The target is ornithine carbamoyltransferase, with this sequence: MPITNHQLPKLKVVFLGEGNNVANSWILGAGILGLNLTICAPQGYEPDKKIYQEGKKIAQKTGAKITVSDNPQEAVKNADILYTDVWVSMSDEKKVDLEERRKIFQPYQLNTQLLNKAKPNCKVMHCLPAHRGEEITDEVMDGPNSIVFDQAENRLHLQKALLVQLLE

The binder, a miniprotein, starts out as: DDDDKDPIEEILEELVDDDDDVKELIKFLENKIKNSADLKYLVKFAKYFIEVKGKKTDKDPKEAIKEALNDFADIIIIIII

Co-folded model of the target and the binder:
């Protein structure tokens, strides 16, 4: 695969949180780009099995490795990228017990303790908006490893470029 | 708008103002990828990604494509940083 062989390192990416639509996007994107991805989710909150199997099938062609873990302390070791998302979407806030959800996901919080287990130059990402103090701490969000704001700034530019290329 | 209009074209028209900065963005992406053949693979997989994500939602097709593009853009940012 030209992209995976010539331009993209075999990065280790860890997604911390529920196997939601954003995690599904990472599974497919990591498979396509040849990345090593772990979805680190509590038991019962794993990604959709069909999406996961599709991502692994794509990964066979690109050399990506895609796995699931429920052990954040081990999963984040030597990660190049730590990515997280809200534990409860705004549309789901009235459908779930928020206190129970926080207890289940607390070990998966992207905080300094977890970040220190990753590579020193690990990049921190979040699709925004964030619930500071829940899935990600202020210290990490605003810290030197965070590219969250660069990510947001470039998102629109990349969307425009992709759209133009898709119409050619 | 017309049912025959390509949703991707509609989204682009909403996002692009009257300037030519899109050509500069494509050039920027090409430089980061270093190879136009690799860019064609990335675009092909963006199309595939949009199709797969669009089939898994009951949302309006245009909104589903917007969400997929947003997600894919966030993922490929790692190429350019």
């Amino acid at each position: 695969m030209p992209i995976t062989n010539h331009q993209l390192p075999k990065l280790k990416v860890v997604f911390l949180g529920e196997g939601n639509n954003v995690a599904n996007s990472w599974i497919l994107g990591a498979g396509i780009l040849g990345l090593n991805l772990t979805i680190c989710a509590p038991q019962g909150y794993e990604p959709d099995k069909k999406i996961y199997q599709e991502g692994k099938k794509i990964a066979q062609k690109t050399g990506a490795k895609i796995t699931v873990s429920d052990n954040p302390q081990e999963a984040v070791k030597n990660a190049d990228i730590l990515y997280t998302d809200v534990w409860v979407s705004m549309s789901d806030e009235k459908k779930v017990d928020l206190e129970e959800r926080r207890k289940i996901f607390q070990p998966y919080q992207l905080n300094t303790q977890l970040l220190n287990k990753a590579k020193p130059n690990c990049k921190v990402m979040h699709c925004l908006p964030a619930h500071r103090g829940e899935e990600i701490t202020d210290e990490v969000m605003d810290g030197p490893n965070s590219i969250v704001f660069d990510q947001a700034e470039n998102r629109l530019h990349l969307q425009k470029a992709l759209l133009v290329q898709l119409l050619e | 708008d017309d049912d025959d209009k390509d949703p991707i074209e509609e989204i682009l028209e909403e996002l692009v103002d009257d300037d030519d900065d899109v050509k500069e963005l494509i050039k920027f992406l090409e430089n980061k990828i270093k190879n136009s053949a690799d860019l064609k693979y990335l675009v092909k997989f963006a199309k595939y990604f949009i199709e797969v994500k669009g089939k898994k939602t009951d949302k309006d097709p245009k909104e589903a494509i917007k969400e997929a593009l947003n997600d894919f853009a966030d993922i490929i940012i790692i190429i350019i940083i």

Every structure and every effect described here is a computer prediction, not a measurement.

We begin in the binder's third helix, with p.Phe45Leu and p.Ala46Arg. Phe45 rests against the target's Ile32, while Ala46 only grazes its Leu162. Against the target, the pair makes for a far worse binder in the prediction. The variant cannot be placed with confidence, so we have no new contacts to read. A smaller side chain at 45 or a bulky charge near a leucine could each be responsible, and we keep neither.

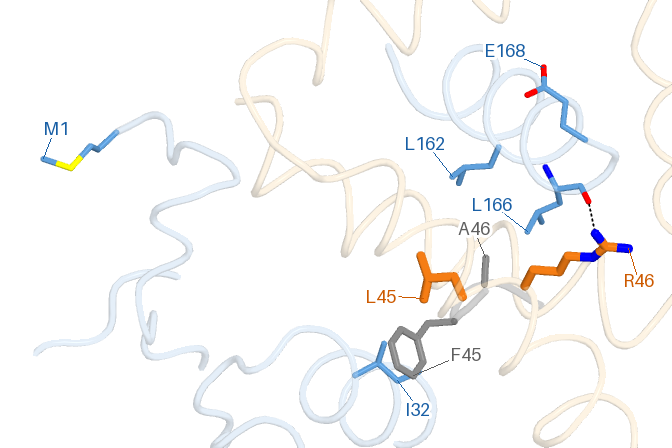
Mutations p.Phe45Leu and p.Ala46Arg near the target's Ile32, Leu162 and Leu166, with old side chains gray, new ones orange and target residues blue. The close-ups each come from a single predicted structure, whose polar contacts are dashed; the discussion ignores those that don't recur across predictions.

Next come p.Lys34Arg and p.Asp38Ser. Lys34, in a binder loop, has no lasting contact, and Asp38, in the third helix, hydrogen-bonds to the target's Gln7. It seems that these mutations are inconsequential for predicted binding. Neither new residue holds on to the target, which suggests that the bond to Gln7 is dispensable. We stay with the starting design.

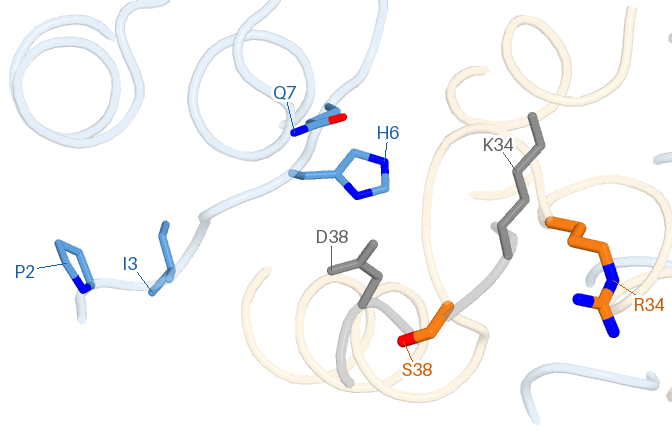
Mutations p.Asp38Ser and p.Lys34Arg, with the target's Pro2, Ile3, His6 and Gln7.

Now take p.Asp6Leu with p.Asp74Ser. Loop residue Asp6 just brushes the target's Leu167. Asp74, in the fourth helix, forms a salt bridge with the target's Arg155 and hydrogen bonds to its Tyr83 and Gln151. The pair is likely a large setback and is dropped. Leu6 finds no steady partner, and Ser74 has only a hydrogen bond to Arg155. Losing the charge pair is a plausible cause, though this step cannot separate the mutations.

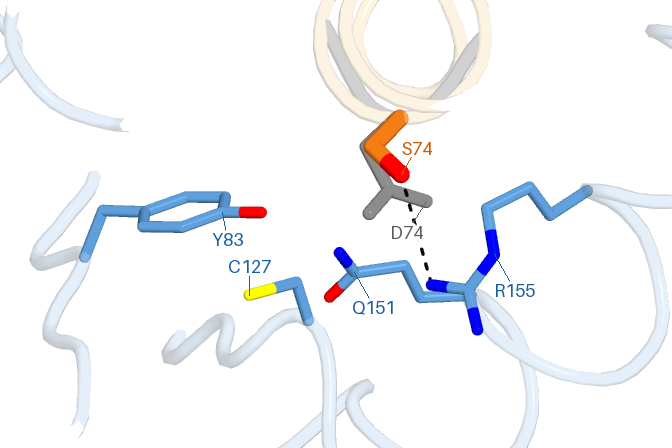
Mutation p.Asp74Ser among the target's Tyr83, Gln151 and Arg155.

In the second helix we try p.Leu25Met, where the leucine lies against the target's His157 and Lys160. The computed result is an essentially unchanged binder. Methionine still meets His157 and trades Lys160 for Leu158 and Ala161. Apparently either hydrophobic side chain can cover this patch, and the leucine stays.

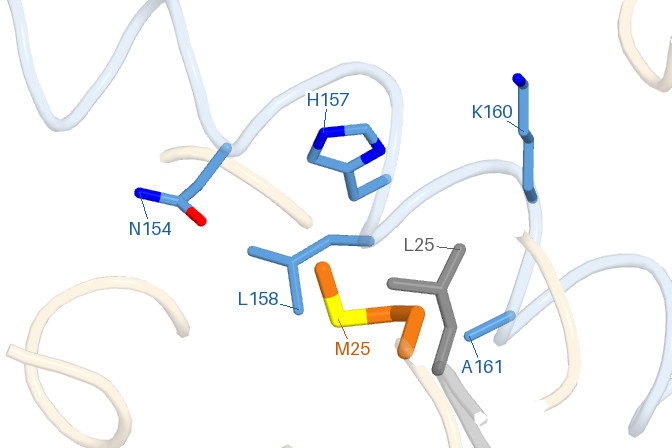
Mutation p.Leu25Met beside the target's His157, Leu158, Lys160 and Ala161.

The following step combines p.Val52Glu and p.Ala73Pro. Val52, in the third helix, contacts the target's Leu28 and Glu54, while Ala73, in the fourth, lightly touches its Arg155, Leu158 and Gln159. It seems that the combination is strongly unfavorable to predicted binding, and we discard it. No reliable arrangement of the complex emerges. Glutamate might be repelled by the target's Glu54, and proline, lacking a backbone amide hydrogen, might disrupt its helix.

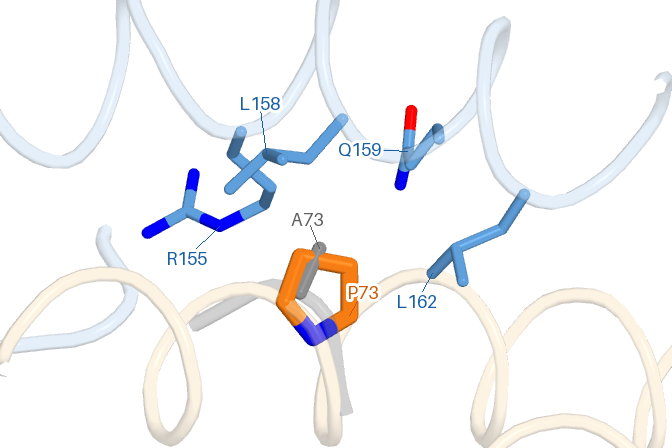
Mutation p.Ala73Pro, with the target's Arg155, Leu158, Gln159 and Leu162.

Consider p.Asn70Arg, in the fourth helix, where the asparagine hydrogen-bonds to the target's Gln159. This is likely an improvement, and we carry it forward in the best design so far. Arginine lies along the target's Arg155 and Gln159, and the binder's Leu69 now reaches Gln159 too. The long side chain may offer enough extra packing to outweigh the nearness of like charges. Notice that the binder's Asp74 loses its hydrogen bonds to Tyr83 and Gln151 but retains its salt bridge.

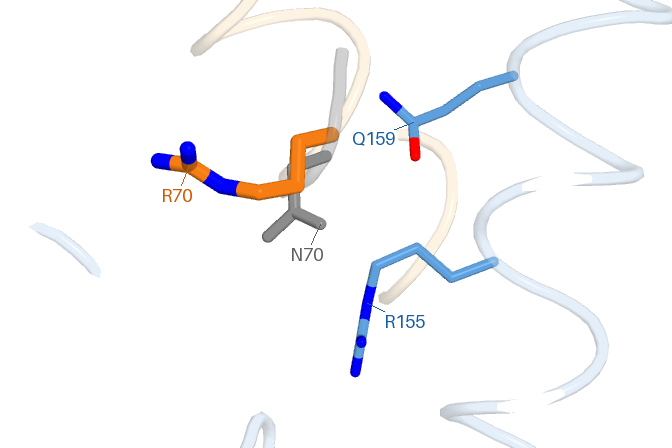
Mutation p.Asn70Arg next to the target's Arg155 and Gln159.

We move to the first helix for p.Leu15Asn. In the best design so far, Leu15 nestles against the target's Leu156 and Leu163. Against the target, this mutation makes for a worse binder, as modelled. Asn15 makes a backbone hydrogen bond to the target's Lys160 but gives up both leucines. That bond probably cannot repay the lost hydrophobic contact, so we retain Leu15.

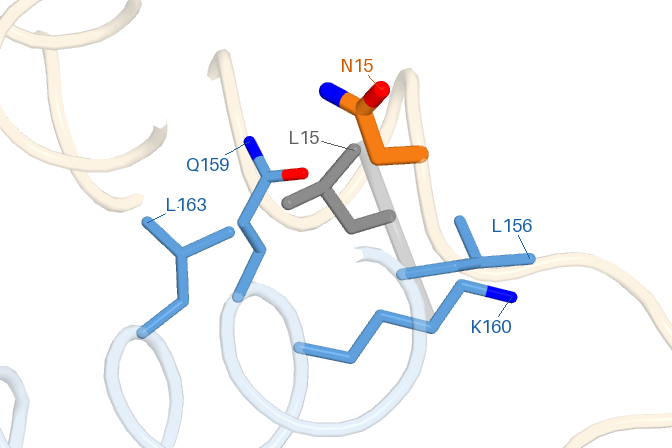
Mutation p.Leu15Asn, with the target's Leu156, Lys160 and Leu163.

Now we pair p.Phe28Lys with p.Asp74Met. Phe28, in the binder's second helix, covers the target's His157 and Leu158, and Asp74 bridges to its Arg155. Placed in the best design so far, these mutations seem unfavorable to computed binding and are set aside. Lys28 has no stable contact. Met74 touches the target's Cys127, Gln151 and Arg155 but cannot pair charges. The missing ring, the missing salt bridge or both may explain the decline.

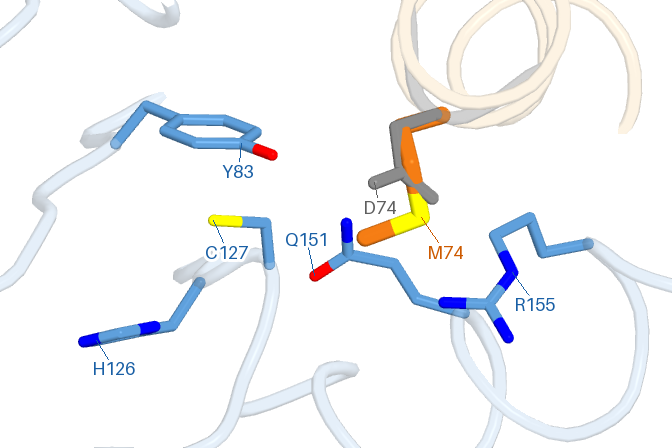
Mutation p.Asp74Met among the target's Cys127, Gln151 and Arg155.

With p.Ile78Val we shorten a fourth-helix side chain that sits among the target's Leu11, Trp26, Ile81 and Met125. This is likely a wash. Valine still reaches Leu11 and Ile81, though not the others, so the site appears to tolerate a slightly smaller hydrophobic residue. The isoleucine remains.

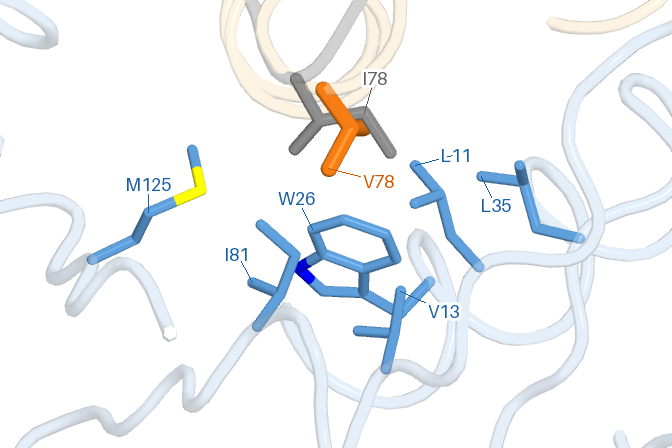
Mutation p.Ile78Val, with the target's Leu11, Trp26, Ile81 and Met125.

In the same helix comes p.Ala73Met, at an alanine that now rests on the target's Leu158. The mutation is predicted to make a worse binder, and we leave it behind. Methionine adds contacts with the target's Arg155, Gln159 and Leu162, yet elsewhere the binder's Val16, Val43 and Phe45 each lose a partner. The extra bulk may be nudging the helices out of their fit.

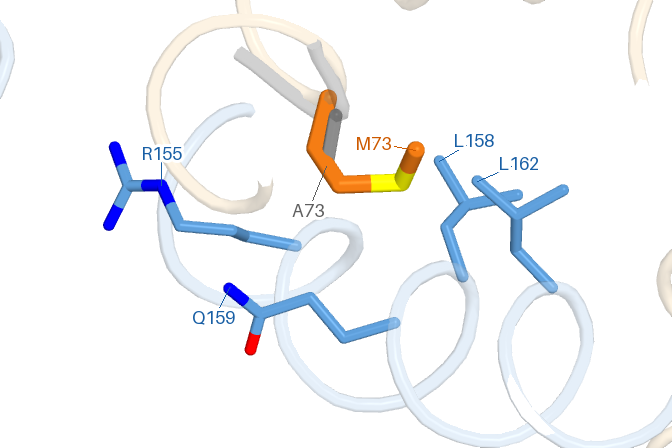
Mutation p.Ala73Met beside the target's Arg155, Leu158, Gln159 and Leu162.

We revisit familiar positions with p.Leu15Ser and p.Phe28His. The leucine meets the target's Leu156 and Leu163, the phenylalanine its His157 and Leu158. It seems that the pair is unfavorable to modelled binding, and it is not kept. Ser15 offers only a backbone hydrogen bond to the target's Lys160, and His28 has no steady contact. This echoes the earlier polar replacements, although only position 15 has been tested alone.

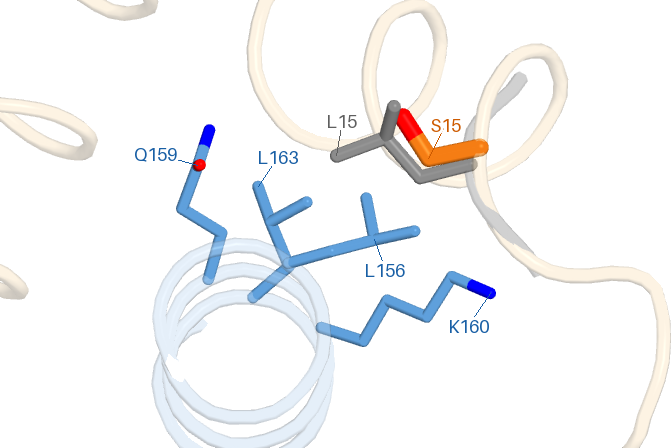
Mutation p.Leu15Ser, with the target's Leu156, Lys160 and Leu163.

Next are p.Phe28Ile and p.Phe49Glu. Phe28 again starts on the target's His157 and Leu158, while Phe49, in the third helix, spreads across its Ser25, Leu28, Gly29 and Ile32. Together they are likely a major setback, so both phenylalanines stay. The prediction settles on no trustworthy complex. Burying a carboxylate against that largely nonpolar surface would be costly, but losing the ring at 28 may also contribute.

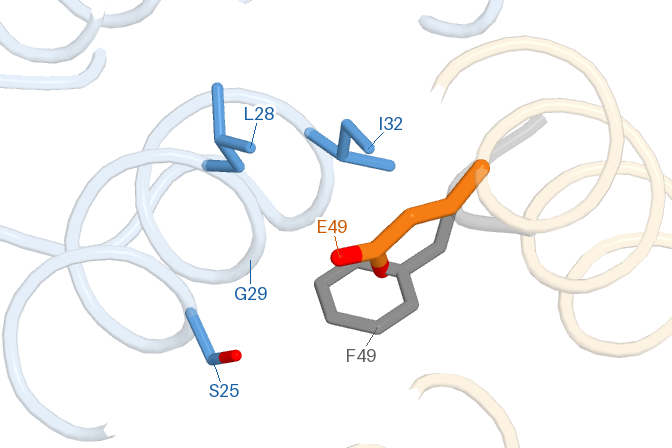
Mutation p.Phe49Glu, with the variant overlaid on the earlier design's pose, near the target's Ser25, Leu28, Gly29 and Ile32.

Along the third helix we try p.Asp38Phe and p.Tyr41Glu. By now Asp38 has no lasting contact, and Tyr41 leans on the target's Asn5. Against the target, the pair makes for a better predicted binder, which becomes the best design so far. Phe38 lies against the target's Gln7, Glu41 skims its Pro2, Ile3 and Thr4, and the binder's Phe45 picks up Pro2. A closer fit to the start of the target chain may help, but neither mutation can claim the credit alone.

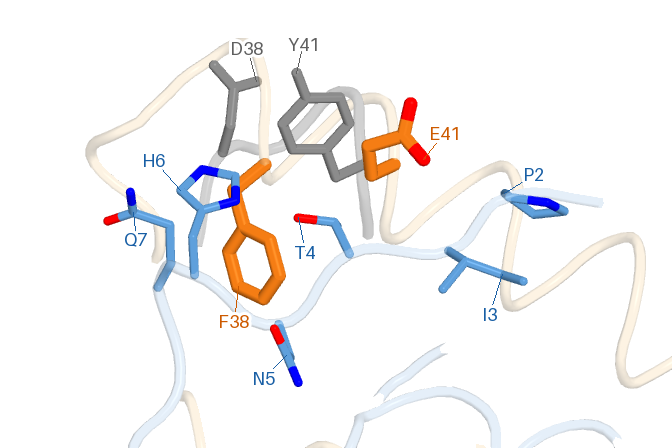
Mutations p.Tyr41Glu and p.Asp38Phe, with the target's residues Pro2 through Gln7.

Then come p.Lys56Tyr and p.Ile79Leu. Lys56, in the third helix, touches the target's Ile51 and forms a salt bridge with its Glu54, while Ile79, in the fourth, contacts its Leu8. These mutations seem inconsequential for predicted binding and are not adopted. Tyr56 meets Lys50 and Ile51 on the target and hydrogen-bonds to Glu54, and Leu79 reaches both Ile3 and Leu8. The tyrosine's contacts may simply stand in for the salt bridge.

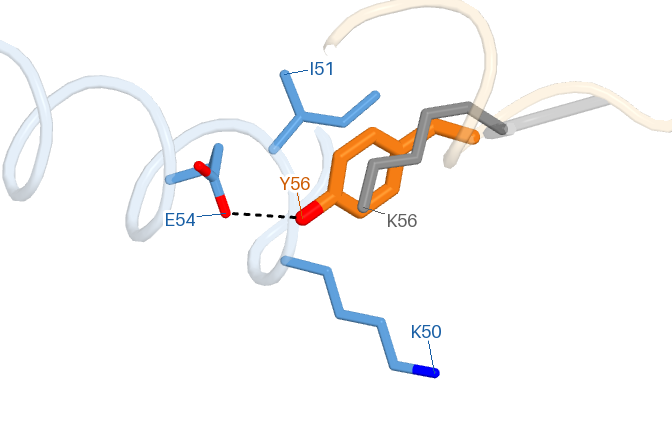
Mutation p.Lys56Tyr beside the target's Lys50, Ile51 and Glu54.

Now p.Ile79Leu returns, this time with p.Asp4Met. Ile79 contacts the target's Leu8, and Asp4, in the binder's opening loop, has no stable partner. The pair is likely an improvement, and both mutations join the best design so far. Leu79 still rests on Leu8, and Met4 makes no steady contact. The contacts do not explain the gain, and neither mutation has been tried alone.

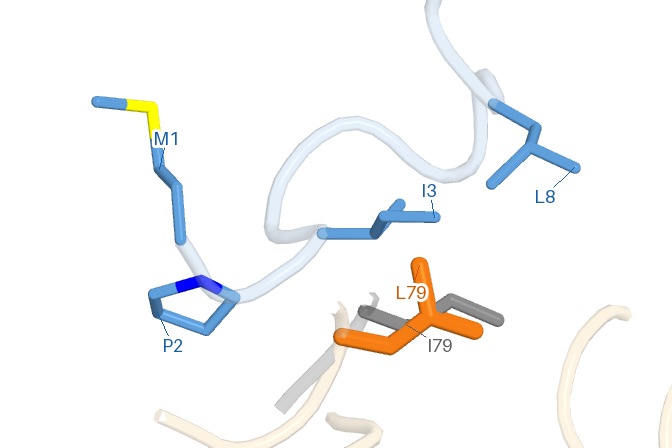
Mutation p.Ile79Leu, with the target's Met1, Pro2, Ile3 and Leu8.

We turn to p.Val52Pro, where the valine sits against the target's Leu28. The prediction is a far worse binder, and we keep the valine. Proline makes no lasting contact, and the binder's Leu12, Leu25 and Phe45 each lose a partner as well. Such widespread losses suggest that proline distorts the third helix and shifts how the binder sits.

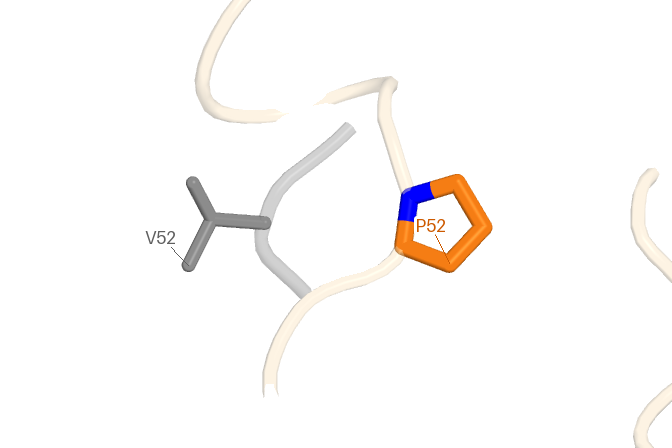
Mutation p.Val52Pro, with the old binder overlaid on the new pose and no target residue near enough to draw.

The best design overall carries p.Asp4Met, p.Asp38Phe, p.Tyr41Glu, p.Asn70Arg and p.Ile79Leu. Its interface is modelled with confidence, and it is predicted to be far better than the starting design. Its sequence is: DDDMKDPIEEILEELVDDDDDVKELIKFLENKIKNSAFLKELVKFAKYFIEVKGKKTDKDPKEAIKEALRDFADIIIILII

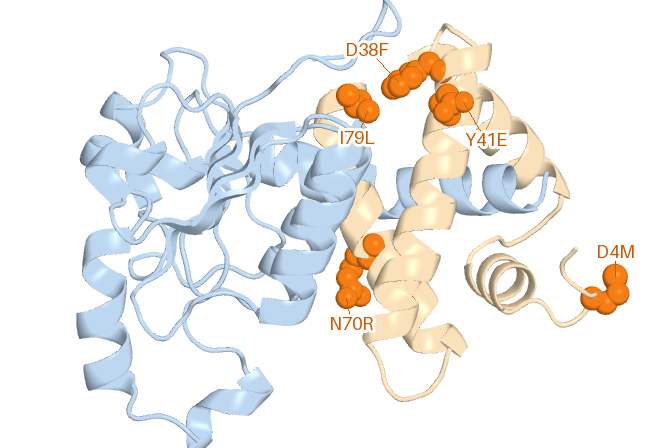
The whole final complex, with the target pale blue, the binder pale orange and the side chains that differ from the start shown as orange spheres.

So what does this target want? The predictions favor broad hydrophobic coverage of its helix from Asn154 to Leu167, supplied by binder residues including Ile8, Leu12, Leu25, Phe28, Leu29, Leu69 and Ile76. They favor leucine over asparagine at binder position 15, and a small residue at 73. On the target's stretch from Ser25 to Ile32, they support keeping the binder's Phe45, Phe49 and Val52, though the phenylalanines were only changed alongside other residues.

Around the target's Arg155 and Gln159, the predictions favor a long arginine at binder position 70 and, less certainly, an aspartate at 74 for the salt bridge. They allow methionine at 25 and valine at 78. They also favor Phe38 with Glu41, and Met4 with Leu79, but only as pairs, and of these only Leu79 keeps a steady contact in the final model. What they discourage is proline within the contacting helices, extra bulk at 73, and polar or charged side chains where the binder covers hydrophobic surface.